Redesigning a minibinder against an Actinomycetes alpha/beta hydrolase fold domain-containing protein

Target sequence: MVGLAPRCACWHETAAVPAIALQLLIYPMLDDRTTLPDPELAPTAIWSYDDNITGWQALLGEHAGSESVSAYAAAARAADLSLLPPAYIDVGDLDIFRDEDLAYARRLARAGVTTEVHVHPGCPHVFDILAPNTAVSRRVIADRVRRLRGL

Starting binder sequence: GNDAVRLFFFFEFRLALLTLALLNNATIDVLDDDDDDTIRVRLERDDGSVFVATRPKDSPPNKLKVEVDDDDDDDREVSVEARFGIILVRVRR

Here is the predicted structure of the unmutated complex.
């Protein structure tokens, strides 16, 4: 299963592959250790803590949550973020990923990575897909477009 | 459960496709039939030109790589790698 680990933004560049210009972090799932339900989030979570455990177990099997999990699989585990490309991050405040995304954003900023962060009130996981015509979803799409056009 | 995991990977795929559509001023027009070893998605630009995003079915579900097939090979090359809401955008010029 090691060969199925997703590529992480900490992947070094080679001459044959263009540099990563932007990490676009859209309610990202960063930390396989997010297992303890927050009672303020759990009752209404679209992607629940149980879903999250199932999702990580589908990727990592018995290794999920263990000390052997690499940053390629769970980006929050990366120890040194200082060489990562600029990051844009957005997440809803009703998303179980909110806290790990904010923690990661703070770590990026402290490591000197240019970082843009938005937390959207009243928005659960995948809110822009579930309700694309709301004012907040249109605003989020516009912000992502603006950031991508600046490349 | 298993249904939640399938839905999660469907949303990851849609997120990567929406990012590609935005980068190319395109809309997702039609999802192609997935009855072979490759998942294919058709994208149509505002000028009516079409390009196709592909992913092998046996690839990691959190990875989408797209090559734009265009007549002008010297133009900006953009590629997207996506997993779990992490979208890595590469630009070659």
């Amino acid at each position: 299963m090691v060969g199925l680990a997703p590529r992480c933004a900490c992947w070094h560049e080679t001459a044959a592959v263009p540099a990563i210009a932007l990490q676009l972090l859209i309610y990202p799932m960063l930390d396989d250790r997010t297992t303890l339900p927050d009672p303020e989030l759990a009752p209404t979570a679209i992607w629940s803590y149980d879903d999250n455990i199932t999702g990580w177990q589908a990727l990592l099997g018995e290794h999920a949550g263990s000390e052997s999990v690499s940053a390629y699989a769970a980006a929050a585990r990366a120890a040194d973020l200082s060489l990562l490309p600029p990051a844009y991050i957005d997440v809803g405040d009703l998303d179980i990923f909110r806290d790990e995304d904010l923690a990661y954003a703070r770590r990026l900023a402290r490591a000197g990575v240019t970082t843009e962060v938005h937390v959207h009130p009243g928005c659960p996981h995948v809110f822009d897909i579930l309700a694309p015509n709301t004012a907040v979803s249109r605003r989020v799409i516009a912000d992502r477009v603006r950031r991508l056009r600046g490349l | 459960g298993n249904d939640a995991v399938r839905l999660f990977f469907f949303f990851e795929f849609r997120l990567a496709l929406l990012t590609l559509a935005l980068l190319n001023n395109a809309t997702i027009d039609v999802l192609d039939d997935d009855d072979d070893d490759t998942i294919r998605v058709r994208l149509e630009r505002d000028d009516g030109s079409v390009f196709v995003a592909t992913r092998p079915k046996d690839s990691p579900p959190n990875k989408l790589k797209v090559e734009v097939d265009d007549d002008d090979d010297d133009d900006r090359e953009v590629s997207v790698e996506a997993r779990f809401g992490i979208i890595l955008v590469r630009v070659r010029r």

Every structure and outcome described here is a computed prediction, and none was measured in a lab.

Design 1. The replacements were glycine 1 to leucine, phenylalanine 84 to leucine and isoleucine 87 to aspartate. The predicted verdict was an impaired binder. Positions 1 and 84 lay in binder loops and position 87 in its sixth strand, where aspartate put a charge in place of a good strand former. Neither this variant nor the starting binder could be placed reliably on the target, so no contacts explained the drop. The starting binder remained the current lead.

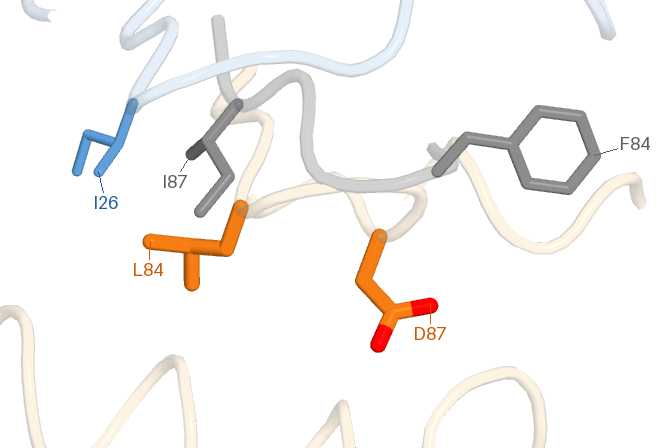
Phenylalanine 84 to leucine and isoleucine 87 to aspartate near target Ile26, with the old binder laid onto the new pose, old side chains in gray, new ones in orange and target residues in blue. Throughout, dashed lines are the polar contacts of just the one model drawn; the text counts only contacts that most of the models share.

Design 2. Asparagine 24 to valine was predicted to have essentially no effect on binding. It made a polar site in the binder's first helix hydrophobic, but the position of the binder on the target was as uncertain as before. The replacement was not kept.

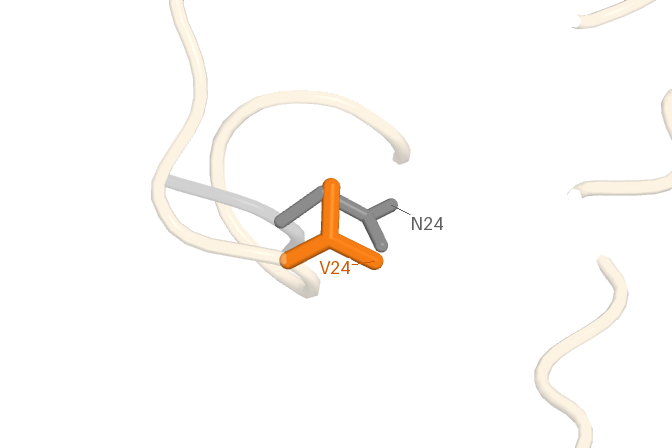
Asparagine 24 to valine, with no target residue near enough to be drawn.

Design 3. For the leucine 22 to valine variant, predicted affinity relative to the current lead rose. The binder now took up a well-defined position, with Val22 of its first helix resting against Val145 and Leu148 in a target helix. Valine is compact and nonpolar, a reasonable match for that hydrophobic patch. With no dependable structure for the leucine version, however, the contacts could not show why valine did better. This became the current lead.

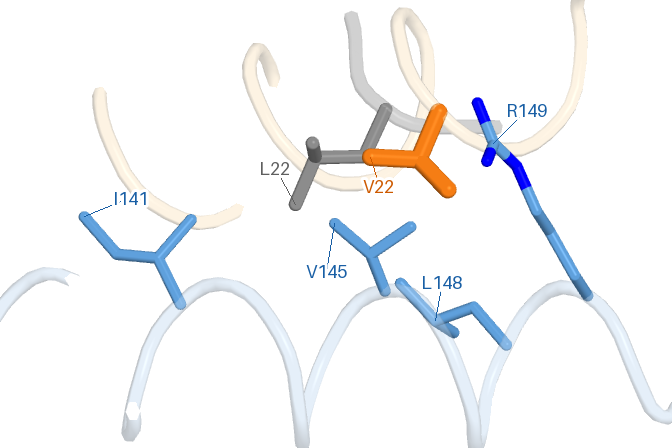
Leucine 22 to valine beside target Ile141, Val145, Leu148 and Arg149.

Design 4. Together, phenylalanine 51 to arginine, proline 61 to threonine and phenylalanine 84 to asparagine were beneficial for predicted binding. Binder position 51, in the third strand, had no lasting contact with the target either way, and loop position 61 went from grazing target Leu59 to grazing Tyr72. More happened at 84, where phenylalanine had lain against target Met29, Trp56 and Leu59. Asparagine kept the packing and backbone hydrogen bond with Met29 and traded the other hydrophobic contacts for a hydrogen bond to the backbone of target Ala73. That bond may have helped, though the replacements were not tested separately. All three went into the new lead.

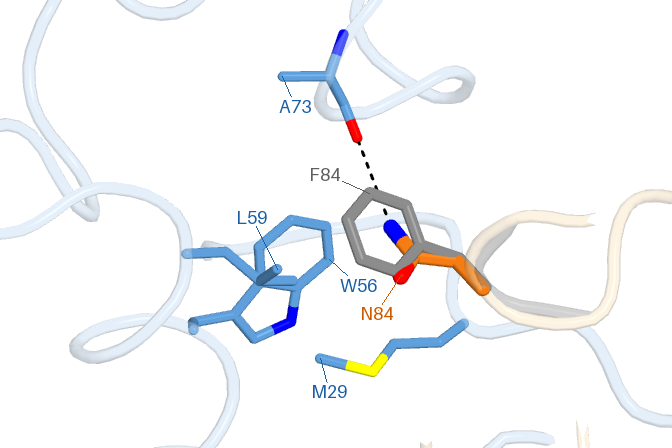
Phenylalanine 84 to asparagine among target Met29, Trp56, Leu59 and Ala73.

Design 5. This design combined valine 5 to leucine, arginine 76 to alanine and isoleucine 86 to asparagine. The verdict was a severely impaired binder in the prediction, and the binding mode was no longer well defined. In the lead, the binder's helical Val5 had touched target Ala58, its loop residue Arg76 had brushed Leu151, and Ile86 in its sixth strand had nestled against Leu25 and Leu30. Putting a polar amide between those leucines seemed the likeliest cause, although the other replacements could have contributed. None was carried forward.

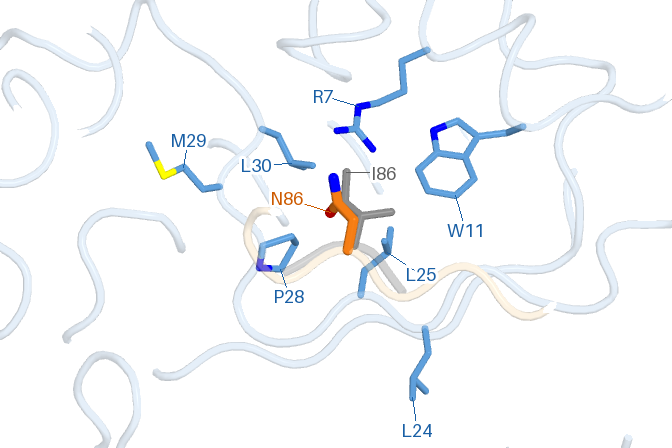
Isoleucine 86 to asparagine, with nearby target residues including Leu24, Leu25, Met29 and Leu30.

Design 6. Asparagine 84 to glutamate was predicted to weaken binding. Glutamate preserved the backbone hydrogen bond and packing with target Met29 and reached Leu59, but the hydrogen bond to Ala73 disappeared. A carboxylate cannot donate a hydrogen bond as an amide can, and its charge was probably unwelcome among these nonpolar neighbors. The lead kept Asn84.

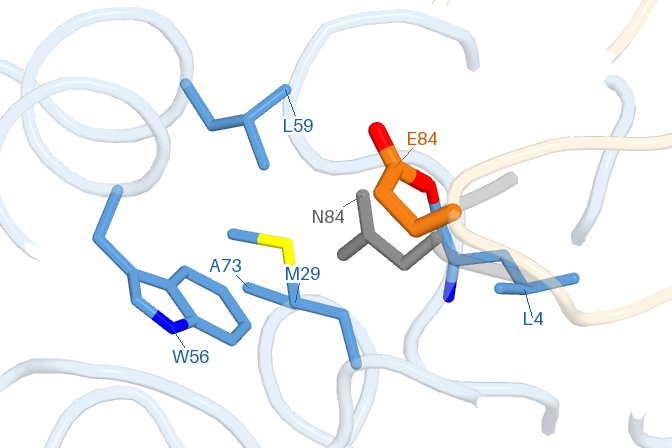
Asparagine 84 to glutamate near target Leu4, Met29, Trp56, Leu59 and Ala73.

Design 7. With alanine 4 to phenylalanine, valine 89 to methionine and arginine 90 to valine, predicted affinity fell steeply. The binder again lost its defined placement. Its Ala4, in the first helix, had sat against target Trp47. In its sixth strand, Val89 had paired backbone to backbone with target Ala21 and Leu22 and touched Leu151, while Arg90 had hydrogen bonded to the backbone of Pro18 and leaned on Pro18 and Ile20. Crowding by phenylalanine, the loss of a beta-branched strand residue at 89 and the loss of the arginine were all plausible causes. The lead stood.

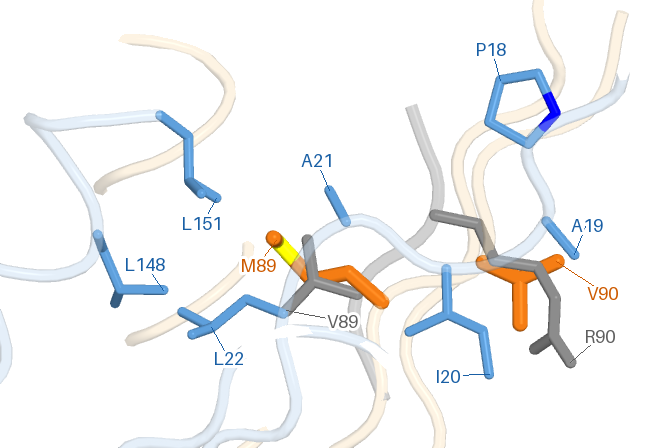
Valine 89 to methionine and arginine 90 to valine along target Pro18 to Leu22, with Leu148 and Leu151.

Design 8. For modelled binding, the combination of valine 5 to serine, arginine 14 to glutamate and glutamate 81 to serine was inconsequential. In the binder's first helix, position 5 let go of target Ala58 and position 14 of Ile129. Position 81, in the fifth strand, lost a faint touch on target Tyr72. Since these losses cost little overall, the contacts were probably peripheral. The lead did not change.

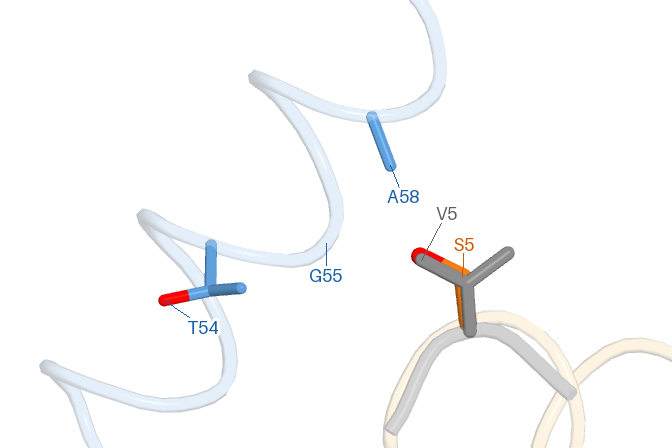
Valine 5 to serine near target Thr54, Gly55 and Ala58.

Design 9. The only replacement was isoleucine 87 to threonine, and the predicted verdict was an impaired binder. Both residues formed a backbone hydrogen bond with target Leu24 and packed against it, so the pattern of contacts did not explain the decline. Threonine is beta-branched too, but smaller and more polar, and probably covered the leucine less well. A preference for a hydrophobic residue here would also fit design 1, which carried aspartate. Ile87 stayed.

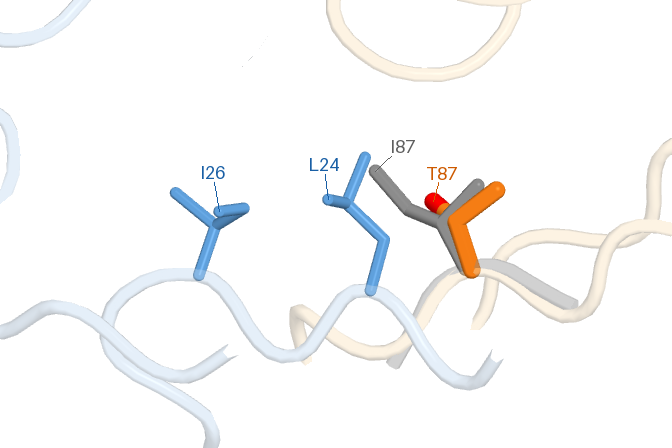
Isoleucine 87 to threonine beside target Leu24 and Ile26.

Design 10. Glycine 85 to tyrosine was predicted to improve binding. Glycine, in the loop just before the binder's sixth strand, had offered only a backbone hydrogen bond to target Ile26. Tyrosine retained it and laid a ring against target Tyr27, which binder Leu15 now contacted as well. The gain probably came from covering that aromatic surface while leaving the backbone pairing intact. This design became the current lead.

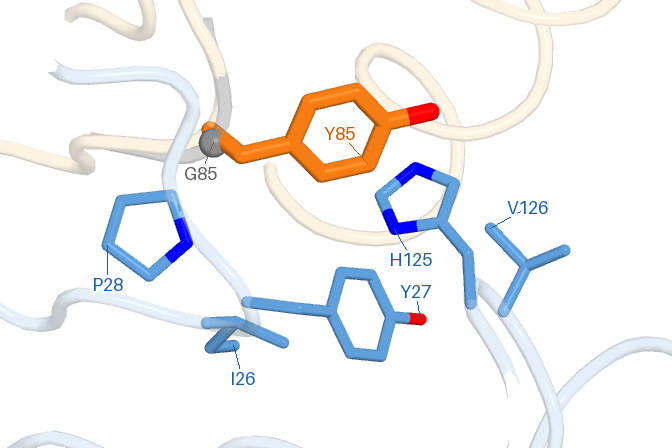
Glycine 85 to tyrosine among target Ile26, Tyr27, Pro28, His125 and Val126.

Design 11. For the variant with arginine 14 to leucine, valine 22 to methionine and asparagine 84 to leucine, predicted affinity stayed about level. Binder Leu14 settled onto target Ile129, which arginine had only skimmed. Met22 held target Val145 and Leu148 but lacked a contact with Arg149 that valine made in the lead. Leu84 stayed with target Met29 and exchanged the Ala73 hydrogen bond for packing on Trp56 and Leu59. Binder Phe8, Phe9 and Arg83 also picked up target Phe97, Leu59 and Trp11, respectively. Hydrophobic gains may have offset the losses, but they brought no net benefit and the lead was retained.

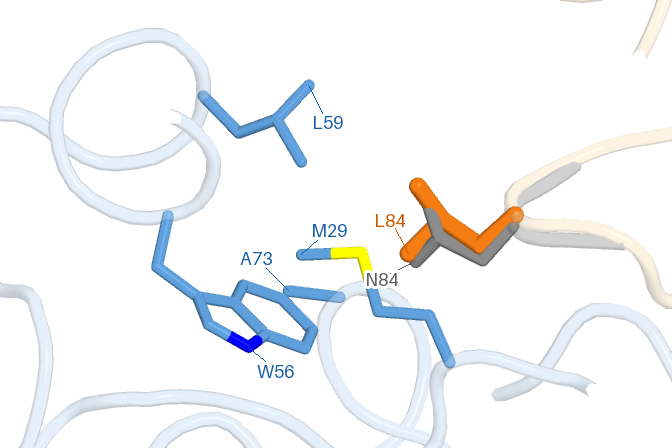
Asparagine 84 to leucine near target Met29, Trp56, Leu59 and Ala73.

Design 12. Phenylalanine 11 to arginine, arginine 83 to glutamate and leucine 88 to isoleucine were, as a set, very harmful to predicted binding. Arg11, in the binder's first helix, still met target Val126 and Ile129, but brought a charge to a hydrophobic patch that an aromatic ring had covered. Position 83, at the end of the fifth strand, gave up its hydrogen bond and packing with target Tyr72 and touched Val2 instead. Ile88 kept leucine's contacts with target Ile20 and Gln23, and binder Val91 gained Ala21. The new charges were the natural suspects, though neither was isolated. The design was dropped.

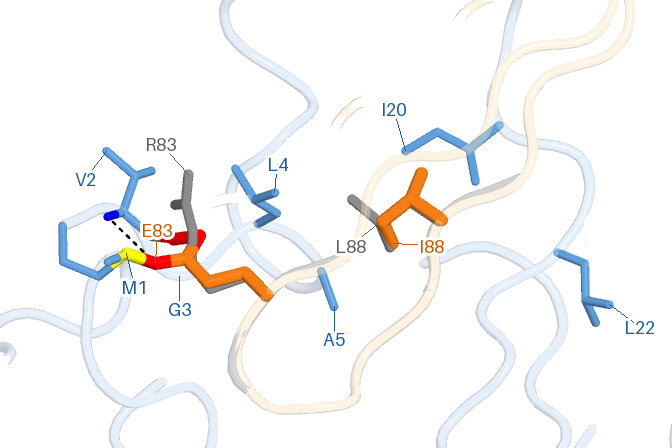
Leucine 88 to isoleucine and arginine 83 to glutamate, with target Met1 to Ala5, Ile20 and Leu22.

Design 13. This design carried phenylalanine 11 to tyrosine, arginine 14 to threonine and valine 91 to isoleucine. The prediction gave an improved binder. Tyr11 kept an aromatic ring on target Val126 and Ile129, while Thr14 dropped arginine's marginal contact with Ile129. Near the end of the binder's sixth strand, valine had only grazed target Pro18 and Ala19, whereas the longer isoleucine packed against Ala21 and Leu151. That firmer hydrophobic contact was a plausible source of the gain, but the credit belonged to the set. All three entered the current lead.

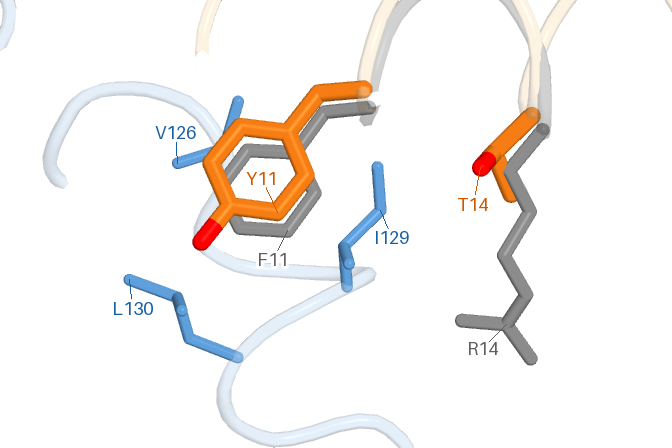
Phenylalanine 11 to tyrosine and arginine 14 to threonine near target Val126, Ile129 and Leu130.

Design 14. Glycine 1 to methionine, phenylalanine 8 to threonine and arginine 83 to methionine together had little effect on predicted binding. Binder positions 1 and 5 lost touch with target Thr54. In the first helix, Thr8 only brushed Trp47, where phenylalanine had covered both Trp47 and Met29. Met83 left target Tyr72 for Leu4 and Leu59, while binder Ala4 gained Trp47 and Tyr85 gained His125. The new packing may have compensated, and the Tyr72 hydrogen bond appeared dispensable in this setting. The lead was unchanged.

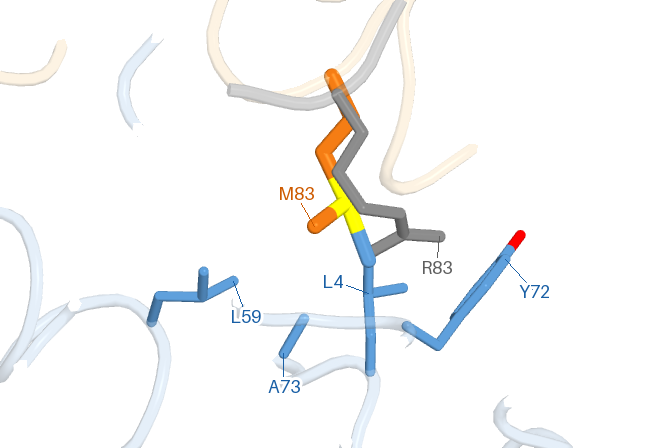
Arginine 83 to methionine among target Leu4, Leu59, Tyr72 and Ala73.

Design 15. With tyrosine 11 to valine, aspartate 69 to tyrosine and isoleucine 91 to valine, predicted affinity fell. Binder Val11 still reached target Ile129 but no longer Val126. Val91 lost Leu151 and made only glancing contact with Pro18, Ala19 and Ala21. Loop position 69 had no persistent target contact in either form. Smaller side chains at 11 and 91 probably left hydrophobic surface uncovered, and the replacements were discarded.

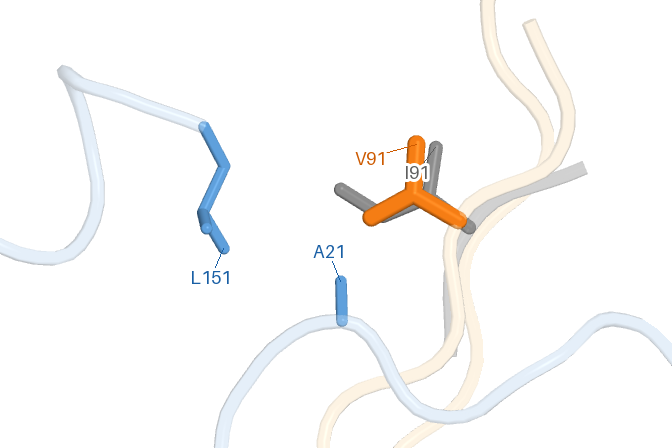
Isoleucine 91 to valine beside target Ala21 and Leu151.

Design 16. In the prediction, leucine 15 to glutamate, leucine 88 to phenylalanine and isoleucine 91 to leucine were jointly harmful to binding. Leu15, in the binder's first helix, had packed against target Ile26, Tyr27 and Ile129. Glutamate stayed against the isoleucines, hydrogen bonded to Tyr27 and formed a salt bridge with Arg144, but also came close to the negative charge of Asp128. Positions 88 and 91 kept their partners, binder Phe8 gained target Phe97 and His125, and Tyr85 gained Pro28. Repulsion and the cost of burying a carboxylate may have outweighed these additions, although the shape changes at 88 and 91 could also have mattered. The lead held.

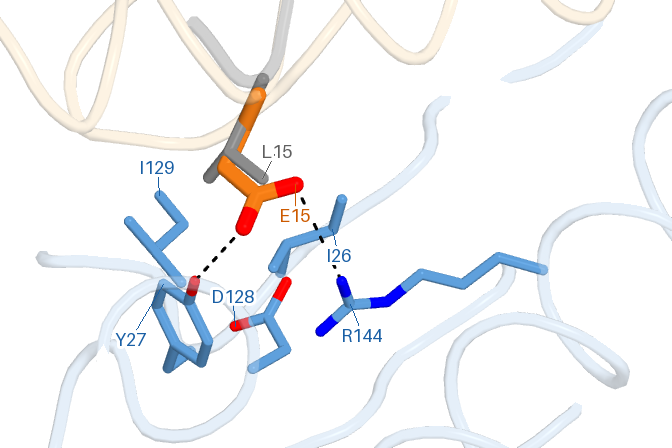
Leucine 15 to glutamate among target Ile26, Tyr27, Asp128, Ile129 and Arg144.

Design 13 was the best overall, with a confidently modelled interface and predicted binding far better than at the start. It carried the replacements that introduced Tyr11, Thr14, Val22, Arg51, Thr61, Asn84, Tyr85 and Ile91.

Final binder sequence: GNDAVRLFFFYEFTLALLTLAVLNNATIDVLDDDDDDTIRVRLERDDGSVRVATRPKDSPTNKLKVEVDDDDDDDREVSVEARNYIILVRIRR

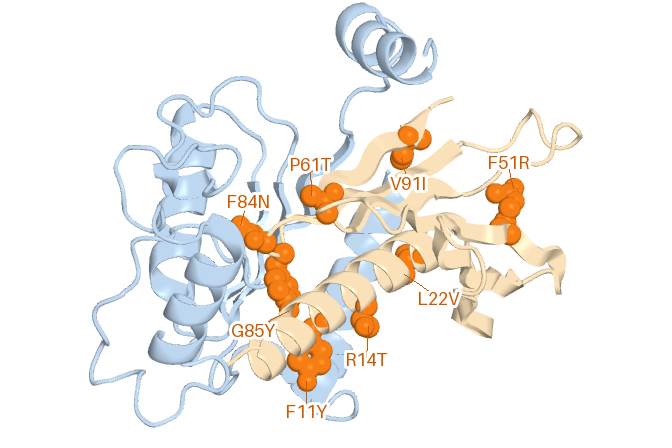
The whole final complex, with the target in pale blue, the binder in pale orange and side chains that differ from the start as orange spheres.

On this target, the predictions favored a binder strand paired with an exposed stretch of target backbone, and a hydrophobic helix packed alongside. Binder residues 84, 85, 87 and 89 supplied the backbone hydrogen bonds, to target Met29, Ile26, Leu24, and Ala21 and Leu22, respectively. The clearest side chain preferences, each tested alone, were tyrosine over glycine at 85, isoleucine over threonine at 87, and asparagine over glutamate at 84, where leucine was tolerated in combination. Grouped replacements gave weaker support for isoleucine at 86 against target Leu25 and Leu30, Leu88, Val89, Arg90 beside target Pro18, and isoleucine at 91 against target Ala21 and Leu151.

In the binder's helix, the predictions favored valine over leucine at 22 against target Val145 and Leu148, with methionine apparently tolerated. They also pointed to an aromatic ring at 11 over target Val126 and Ile129, and leucine at 15 against target Ile26, Tyr27 and Ile129. Binder position 14 looked permissive, and 5, 8 and 83 each accepted a replacement in some combination. What the predictions disfavored most consistently was charge at 11, 15 or 84 and polar side chains at 86 or 87. Extra contacts, even a salt bridge, did not guarantee better predicted binding.